Editing a minibinder against a pyrrolo-quinoline quinone repeat protein

The target is a pyrrolo-quinoline quinone repeat domain-containing protein from Alphaproteobacteria, possibly just one domain of it.

Target sequence: MMRKSAIVLTGMMVALGGCAKHDPILPGTRSAIFATSAPVALNQTITDLPAAAVTVDADANCPYTQDASNVIKNGDRKIFSGFPTPNSVRSDMKPVCSGKYVYAGLTTGEVIKVDTKTRNIAWIADVFRPSNMTGGASVVDIVAPIMLHNGTVYAGGLGDAFCAINATSGVKKWCAYIGTAHPFVITDTAAFVVGTDDNLYAVRMRDGAIYWRAAVDAQSAPTYADGTITVGRQKFDAATGQTK

Starting binder: EDYRIVRVKVDDGSVEVKVPEGAKVFVHVRLLRDRDGTRYAIVKVYINFPDGSASKFVAGARLRLRPSDS

Predicted structure:
Amino acid sequence: MMRKSAIVLTGMMVALGGCAKHDPILPGTRSAIFATSAPVALNQTITDLPAAAVTVDADANCPYTQDASNVIKNGDRKIFSGFPTPNSVRSDMKPVCSGKYVYAGLTTGEVIKVDTKTRNIAWIADVFRPSNMTGGASVVDIVAPIMLHNGTVYAGGLGDAFCAINATSGVKKWCAYIGTAHPFVITDTAAFVVGTDDNLYAVRMRDGAIYWRAAVDAQSAPTYADGTITVGRQKFDAATGQTK
Amino acid sequence: EDYRIVRVKVDDGSVEVKVPEGAKVFVHVRLLRDRDGTRYAIVKVYINFPDGSASKFVAGARLRLRPSDS
């Protein structure tokens, strides 16, 4: 049996003054990086934001580890051996445990669920943008910590996707095509994600649409308290994305 | 030593995998597009073992797809 995936292609060249503050035509062949546009924002004010972010529904002490070769194990007891990626970026990713199940983000751009008693794969889900700007040899590592909340797995990485996945079935509820290498913030109404494209995104939790985006220095993870998002020295009104 | 051959077919391409008898095959297909518009699939094949051994990746292929027709 085979799963089909939709392929979305965005190969547009954009007038350069609007997309980058640097001069992208300098020596170093950077022309292709502007063919992919940022996700479209609704520019909506968020209503009903809670005062605090949700907490992870995972077990506090997960004994499993993973390595850059996508082996998941507890000590010497392996439960899964994935496709090895010896030249991938170093990963500090840790699996998330909930009952007998382990959820892990792989260097190959998938999230997996493994039953630790049977050591069987329950499901695999892709977390990357379907289009491929480099002919399939893309960096897609899942590098943001996975969050499990209310039967949903949230995952993001270098593959330009931030996805909500049904924890039982592995079926993606939605994806926002935002790449991230930082922990993200989940609330019941919106997720706040610092993108690898130097934008802070507010993602609508019910369907993955983008409430707003704002330019940000993407060197720090976002934090959230009482309607304010903080990213390093920058502060944003969480409802509107306006700087404070 | 009881094995069976499982053929995973995507469009006109396939990958064959030698699979222990009774083992369950788990197939993951990733659809991609090259810069020249050529469509292809990355097929990864995993095995779930009935004896409770650790699940593992066993085969992969990059298969060229037919041009999109609608």

All structures and outcomes here are computed predictions, and none is an assay result.

Problem 1. The first parent is the starting binder. Its R30 forms salt bridges with target E110 and D126, hydrogen-bonds to the T108 backbone and lies against F128. Its L31 has no steady contact. What does R30L/L31N do to predicted affinity?

Solution. It lowers it. The binder docks differently, L30 keeps only target F128, and N31 merely grazes the target. Losing a positive charge beside two acidic residues is a plausible cause, though the edits are not separated.

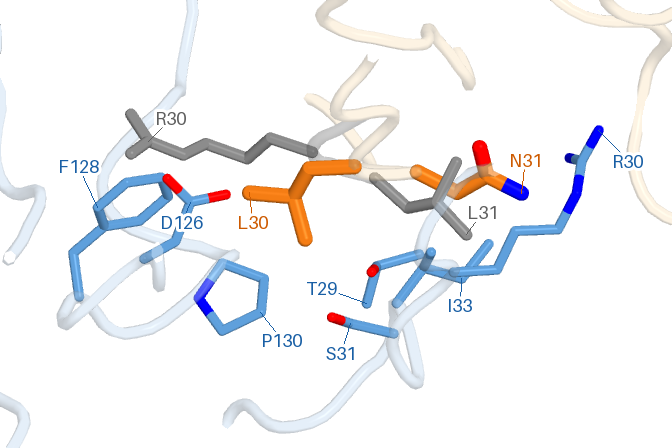
R30L/L31N near target D126 and F128, with the old binder laid onto the new pose, old side chains gray, new ones orange and target residues blue. Here and below, any dashes link polar atoms that lie close in one sampled model; the text goes by what most predictions agree on, which may be fewer bonds.

Problem 2. Binder F26 rests on target I121, W123 and I124, while loop residue R35 brushes M133 and T134. Is the F26H/R35Q variant predicted to be better, worse or tied?

Solution. Far worse. No reliable pose emerges, so there are no new contacts to read. Histidine is more polar than phenylalanine and may suit this greasy patch poorly, but R35Q could contribute.

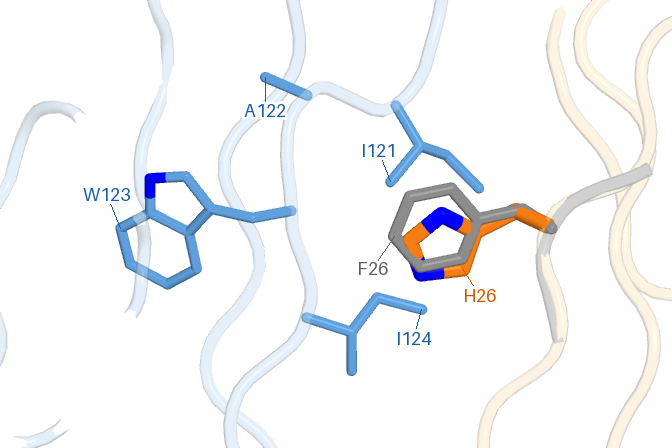
F26H beside target I121, W123 and I124, with the variant laid onto the parent's pose.

Problem 3. Binder R33 grazes target N132, and S53 grazes T118 and R119. Is R33F/S53T a predicted upgrade?

Solution. No, a downgrade. Both new residues stay peripheral, but the pose shifts and binder S55 loses its hydrogen bonds to the backbone of target I79. Looser strand pairing may explain the result.

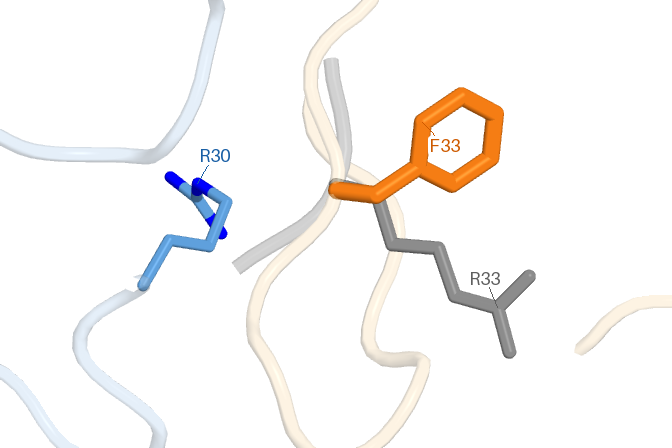
R33F near target R30, with the old binder laid onto the new pose.

Problem 4. Binder R33 is at the fringe, while F57 pairs its backbone with target S81 and leans on G82 and F83. How does R33E/F57A change predicted affinity?

Solution. It raises it, and this variant becomes the parent. A57 keeps the same partners, and E33 only skims the target. In a shifted pose, binder Y46 gains target F83 and K56 gains S81, although F26 leaves W123. A methyl group may let the strands settle closer than a ring does, but neither edit is tested alone.

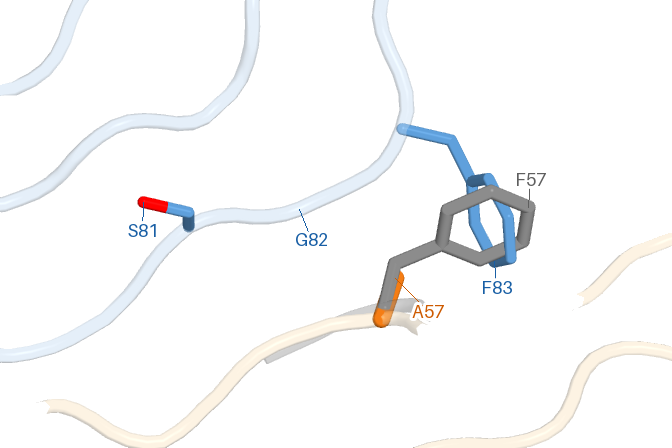
F57A beside target S81, G82 and F83, with the old binder laid onto the new pose.

Problem 5. Binder S55 hydrogen-bonds to the backbones of target I79, S81 and R119 and touches I121. Tag S55W as better, worse or a tie in predicted binding.

Solution. Worse. Tryptophan adds contact with target F80 and N120 but loses the backbone pairing with R119 and the side-chain bond to I79. Binder N48 also loses its bond to target I121. The large ring probably disrupts a network that a small hydroxyl fits.

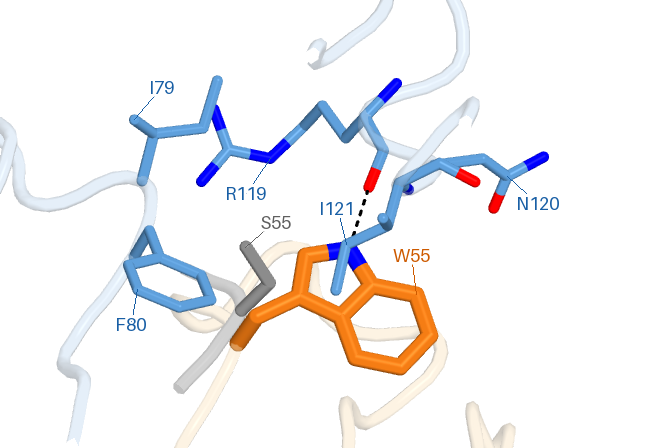
S55W among target I79, F80, R119, N120 and I121.

Problem 6. Binder I5 has no steady contact. N48 lies against target N120 and I121 and hydrogen-bonds to the I121 backbone. Does I5T/N48Q upgrade predicted binding?

Solution. No, it is a large downgrade. T5 makes no steady contact either. Q48 keeps the hydrogen bond but stops packing against target I121, and binder S55 loses bonds to target I79 and R119. Glutamine's extra carbon may push this tight region apart.

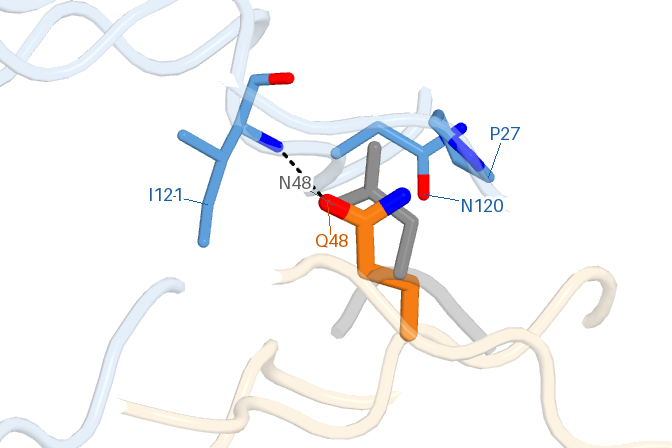
N48Q beside target N120 and I121.

Problem 7. Binder V25 has no steady contact, and V45 only brushes target F83. What is the expected effect of V25N/V45F on affinity?

Solution. It lowers it sharply. The pose moves, yet the contacts at both positions are unchanged and do not explain the drop. Valine favors strands, so these edits may disturb the binder's own sheet.

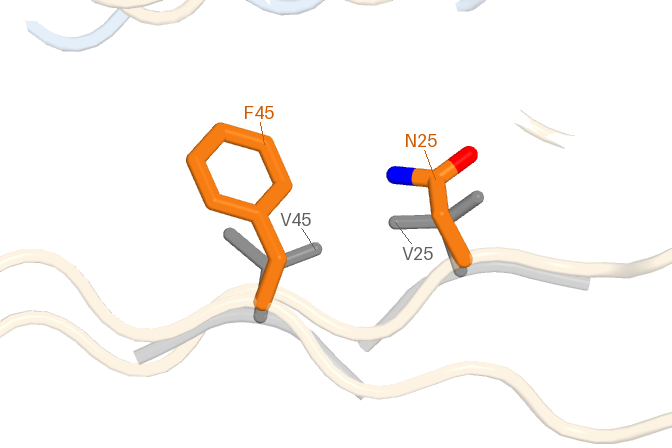
V25N/V45F, with the old binder laid onto the new pose and no target residue near enough to draw.

Problem 8. Binder A57 pairs with target S81 and sits against G82 and F83. Is A57I computed to be better, worse or tied?

Solution. Far worse, with no dependable pose. Isoleucine branches right beside the backbone, and there is probably too little room for that against the target.

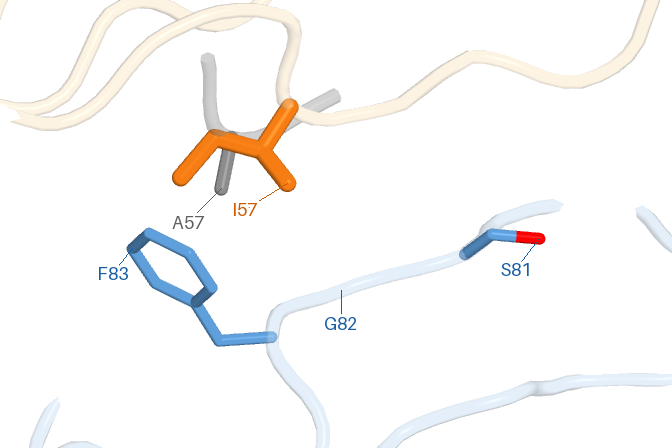
A57I beside target S81, G82 and F83.

Problem 9. Binder F26 covers target I121 and I124, and E33 skims I33 and M133 through G135. Is F26W/E33L an upgrade in the predictions?

Solution. No, a downgrade. W26 sits on target A122 and W123 instead, and L33 just reaches S131. Binder I5 gains backbone pairing with target S5, but H28 stops packing against D126. Leaving the isoleucine pair may be the cost, though E33L clouds the reading.

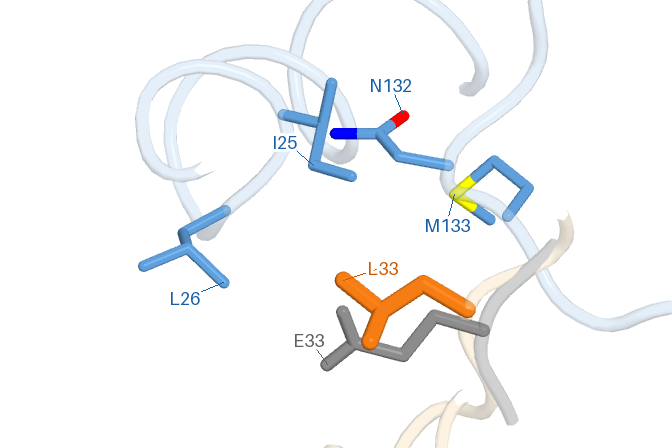
E33L near target N132 and M133, with the old binder laid onto the new pose.

Problem 10. Binder A54 touches target K78 and I79, and A57 pairs with S81 beside G82 and F83. Which way does A54V/A57N move predicted affinity?

Solution. Down. V54 adds target F80, but N57 retains only F83, and binder N48 loses its bond to target I121. Larger side chains on either side of binder S55 may pry the paired strands apart.

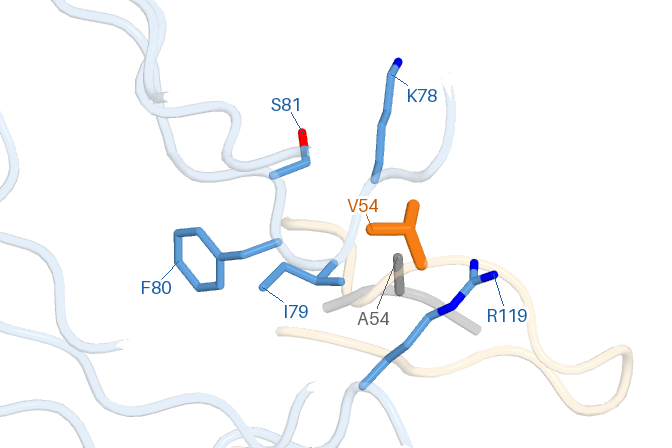
A54V near target K78, I79, F80 and R119.

Problem 11. Binder A57 still pairs with target S81 and touches G82 and F83. Label A57Y better, worse or a tie in modelled binding.

Solution. Worse. Tyrosine keeps those contacts, but binder Y46 loses target F83 and H28 stops packing against D126. The Y46 contact appeared in the trial that removed the F57 ring, which suggests that bulk here gets in its way.

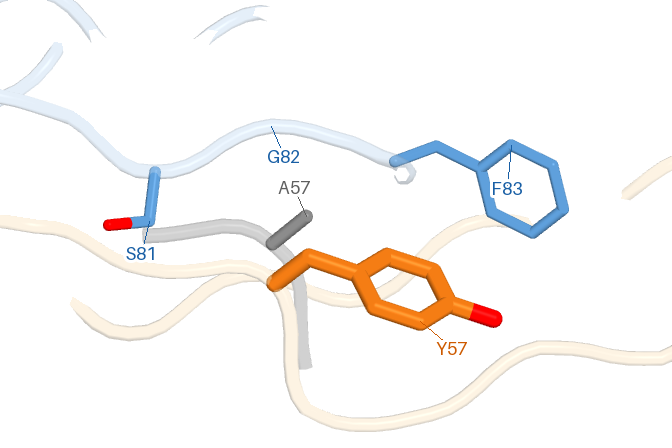
A57Y beside target S81, G82 and F83.

Problem 12. Binder I5, in the first strand, has no steady contact with the target. Is I5T alone a predicted upgrade?

Solution. Yes, an upgrade, and the new parent. The pose shifts, but T5 has no steady contact, so the contacts offer no explanation. Trial 6 differs from this variant only by N48Q, which identifies that edit as the source of its large loss.

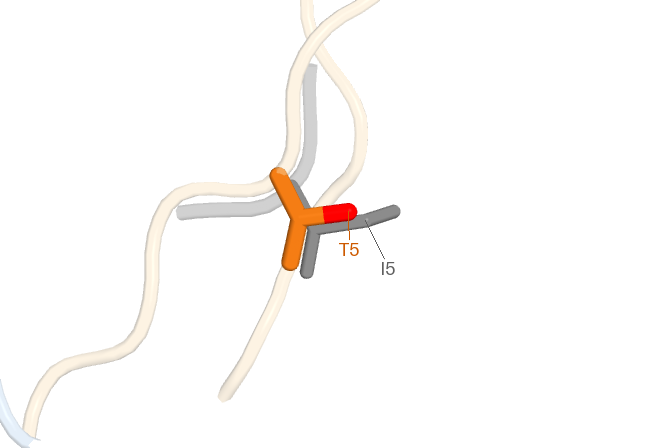
I5T, with the old binder laid onto the new pose and no target residue near enough to draw.

Problem 13. Binder V10 has no steady contact, and A59 grazes target F83. What does V10L/A59E do to computed affinity?

Solution. It lowers it. Neither position changes its contacts, and binder L31 gains target M12, so the cause is unclear. A charge beside the ring of target F83 may be unwelcome.

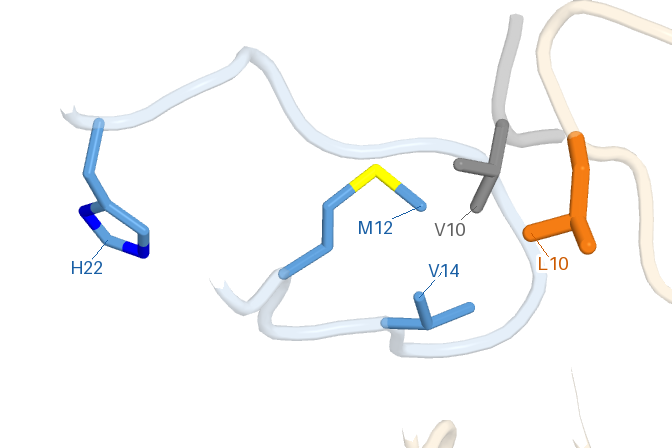
V10L near target M12, V14 and H22.

Problem 14. Binder E16 has no steady contact, while F26 lies on target I121 and I124. Tag E16R/F26I as better, worse or tied in predicted binding.

Solution. Worse. The binder takes a different pose, with R16 still making no steady contact and I26 trading target I124 for V8. Greasiness alone may not replace a flat ring spanning both isoleucines, although the charge reversal could also matter.

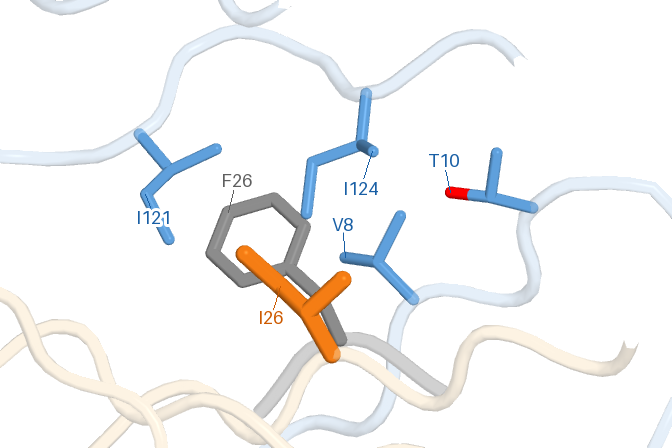
F26I near target V8, I121 and I124, with the old binder laid onto the new pose.

Problem 15. Binder R4 has no steady contact, and L31 now rests on target S131. Is R4M/L31Y expected to be an upgrade?

Solution. Yes, and it becomes the parent. M4 lies against target S5 and I7, while Y31 packs against M13 and hydrogen-bonds to its backbone. Binder T5 now pairs with the backbone of target S5. Together the edits appear to secure the target's N-terminal stretch, though their shares are unknown.

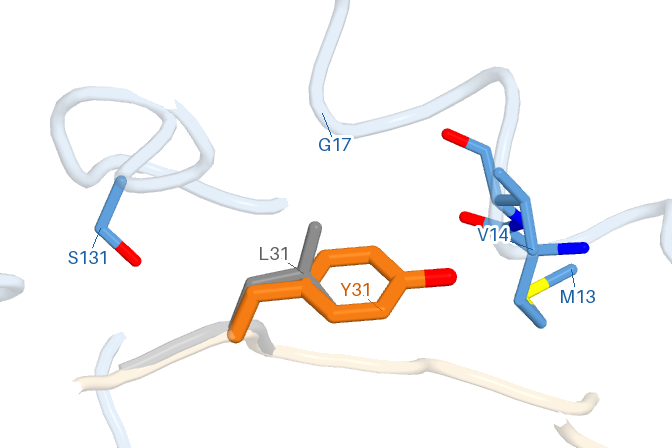
L31Y near target M13, V14 and S131, with the old binder laid onto the new pose.

Problem 16. Binder F26 covers target I121 and I124, and V29 touches M13. How does F26M/V29Q affect predicted affinity?

Solution. It lowers it greatly. M26 keeps only target I121, and Q29 has no steady contact. Binder T5 loses target S5, V27 loses L9, and R30 loses its bond to the A137 backbone. Thinner hydrophobic packing in both places probably loosens the interface.

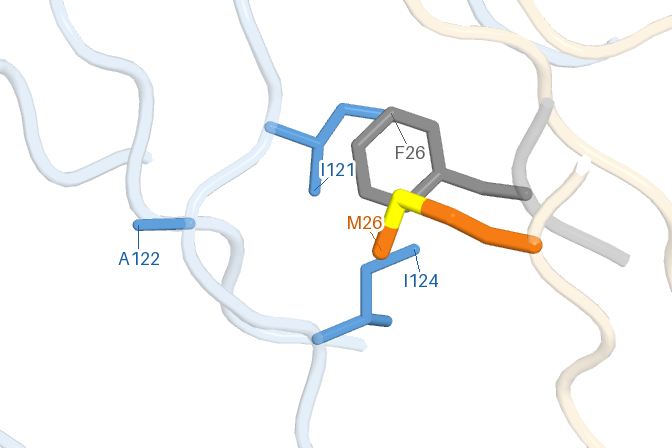
F26M beside target I121, A122 and I124.

Problem 17. Binder E21 brushes target R3, and V45 brushes F83. Does E21I/V45K come out better, worse or tied in the predictions?

Solution. Far worse. Neither new residue makes steady contact, and binder T5, R30 and A54 lose target S5, V140 and R119 respectively. Both trials replacing V45 fare very badly, hinting at a role in the binder's fold, but each includes another edit.

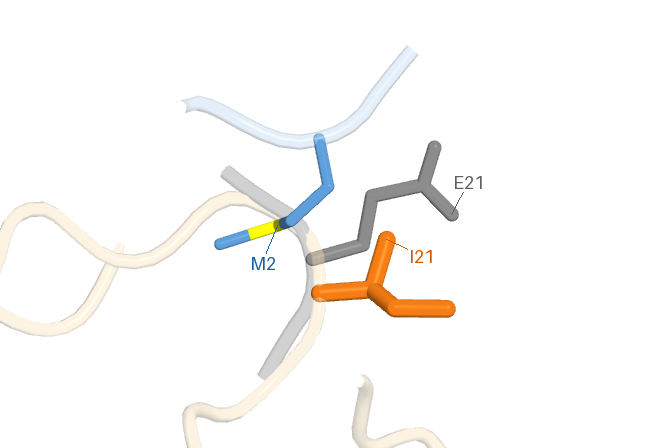
E21I near target M2, with the old binder laid onto the new pose.

Problem 18. Binder V27 rests on target L9, and Y31 packs against and hydrogen-bonds to M13. Is V27M/Y31T a predicted upgrade?

Solution. No, a downgrade. M27 only grazes target L9 and M12. T31 hydrogen-bonds to target S131 instead of M13, and binder T5 loses its pairing with target S5. The variant seems to loosen its hold on the N-terminal stretch.

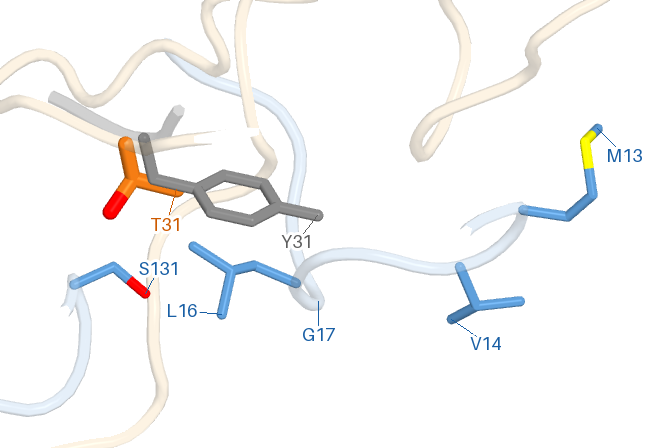
Y31T near target M13, V14 and S131.

The best design overall comes from trial 15 and carries R4M/I5T/L31Y/R33E/F57A. It is predicted to bind far better than the start, with a confidently modelled interface.

Final binder: EDYMTVRVKVDDGSVEVKVPEGAKVFVHVRYLEDRDGTRYAIVKVYINFPDGSASKAVAGARLRLRPSDS

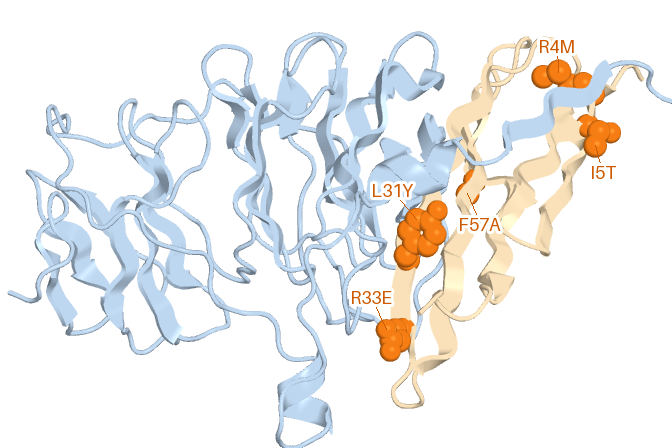
The final complex, with the target pale blue, the binder pale orange and side chains that differ from the start as orange spheres.

The predictions favor a binder that pairs its backbone with the target in two places. Binder S55 and A57 pair with target I79, S81 and R119, while T5, R7 and K9 pair with target S5, I7 and L9. The first site favors small side chains: serine at 55, alanine at 57, and the shorter amide, asparagine, at 48. The second appears to suit hydrophobic support from binder M4, V27 and V29, with Y31 offering a ring and a hydrogen bond to target M13.

Binder F26 and Y46 cover the greasy surface of target F80, F83, I121 and I124. Every replacement of F26 fares worse, though always alongside another edit. The target's acidic residues are met by binder K44 and Y46 at E110 and by H28 at D126, while R30 lies on F128 and V140 and bonds to the A137 backbone.

The predictions argue against bulk at binder positions 55 and 57 and a longer side chain at 48. Less certainly, they argue against replacing F26, R30 or the strand valines, even those that hardly meet the target.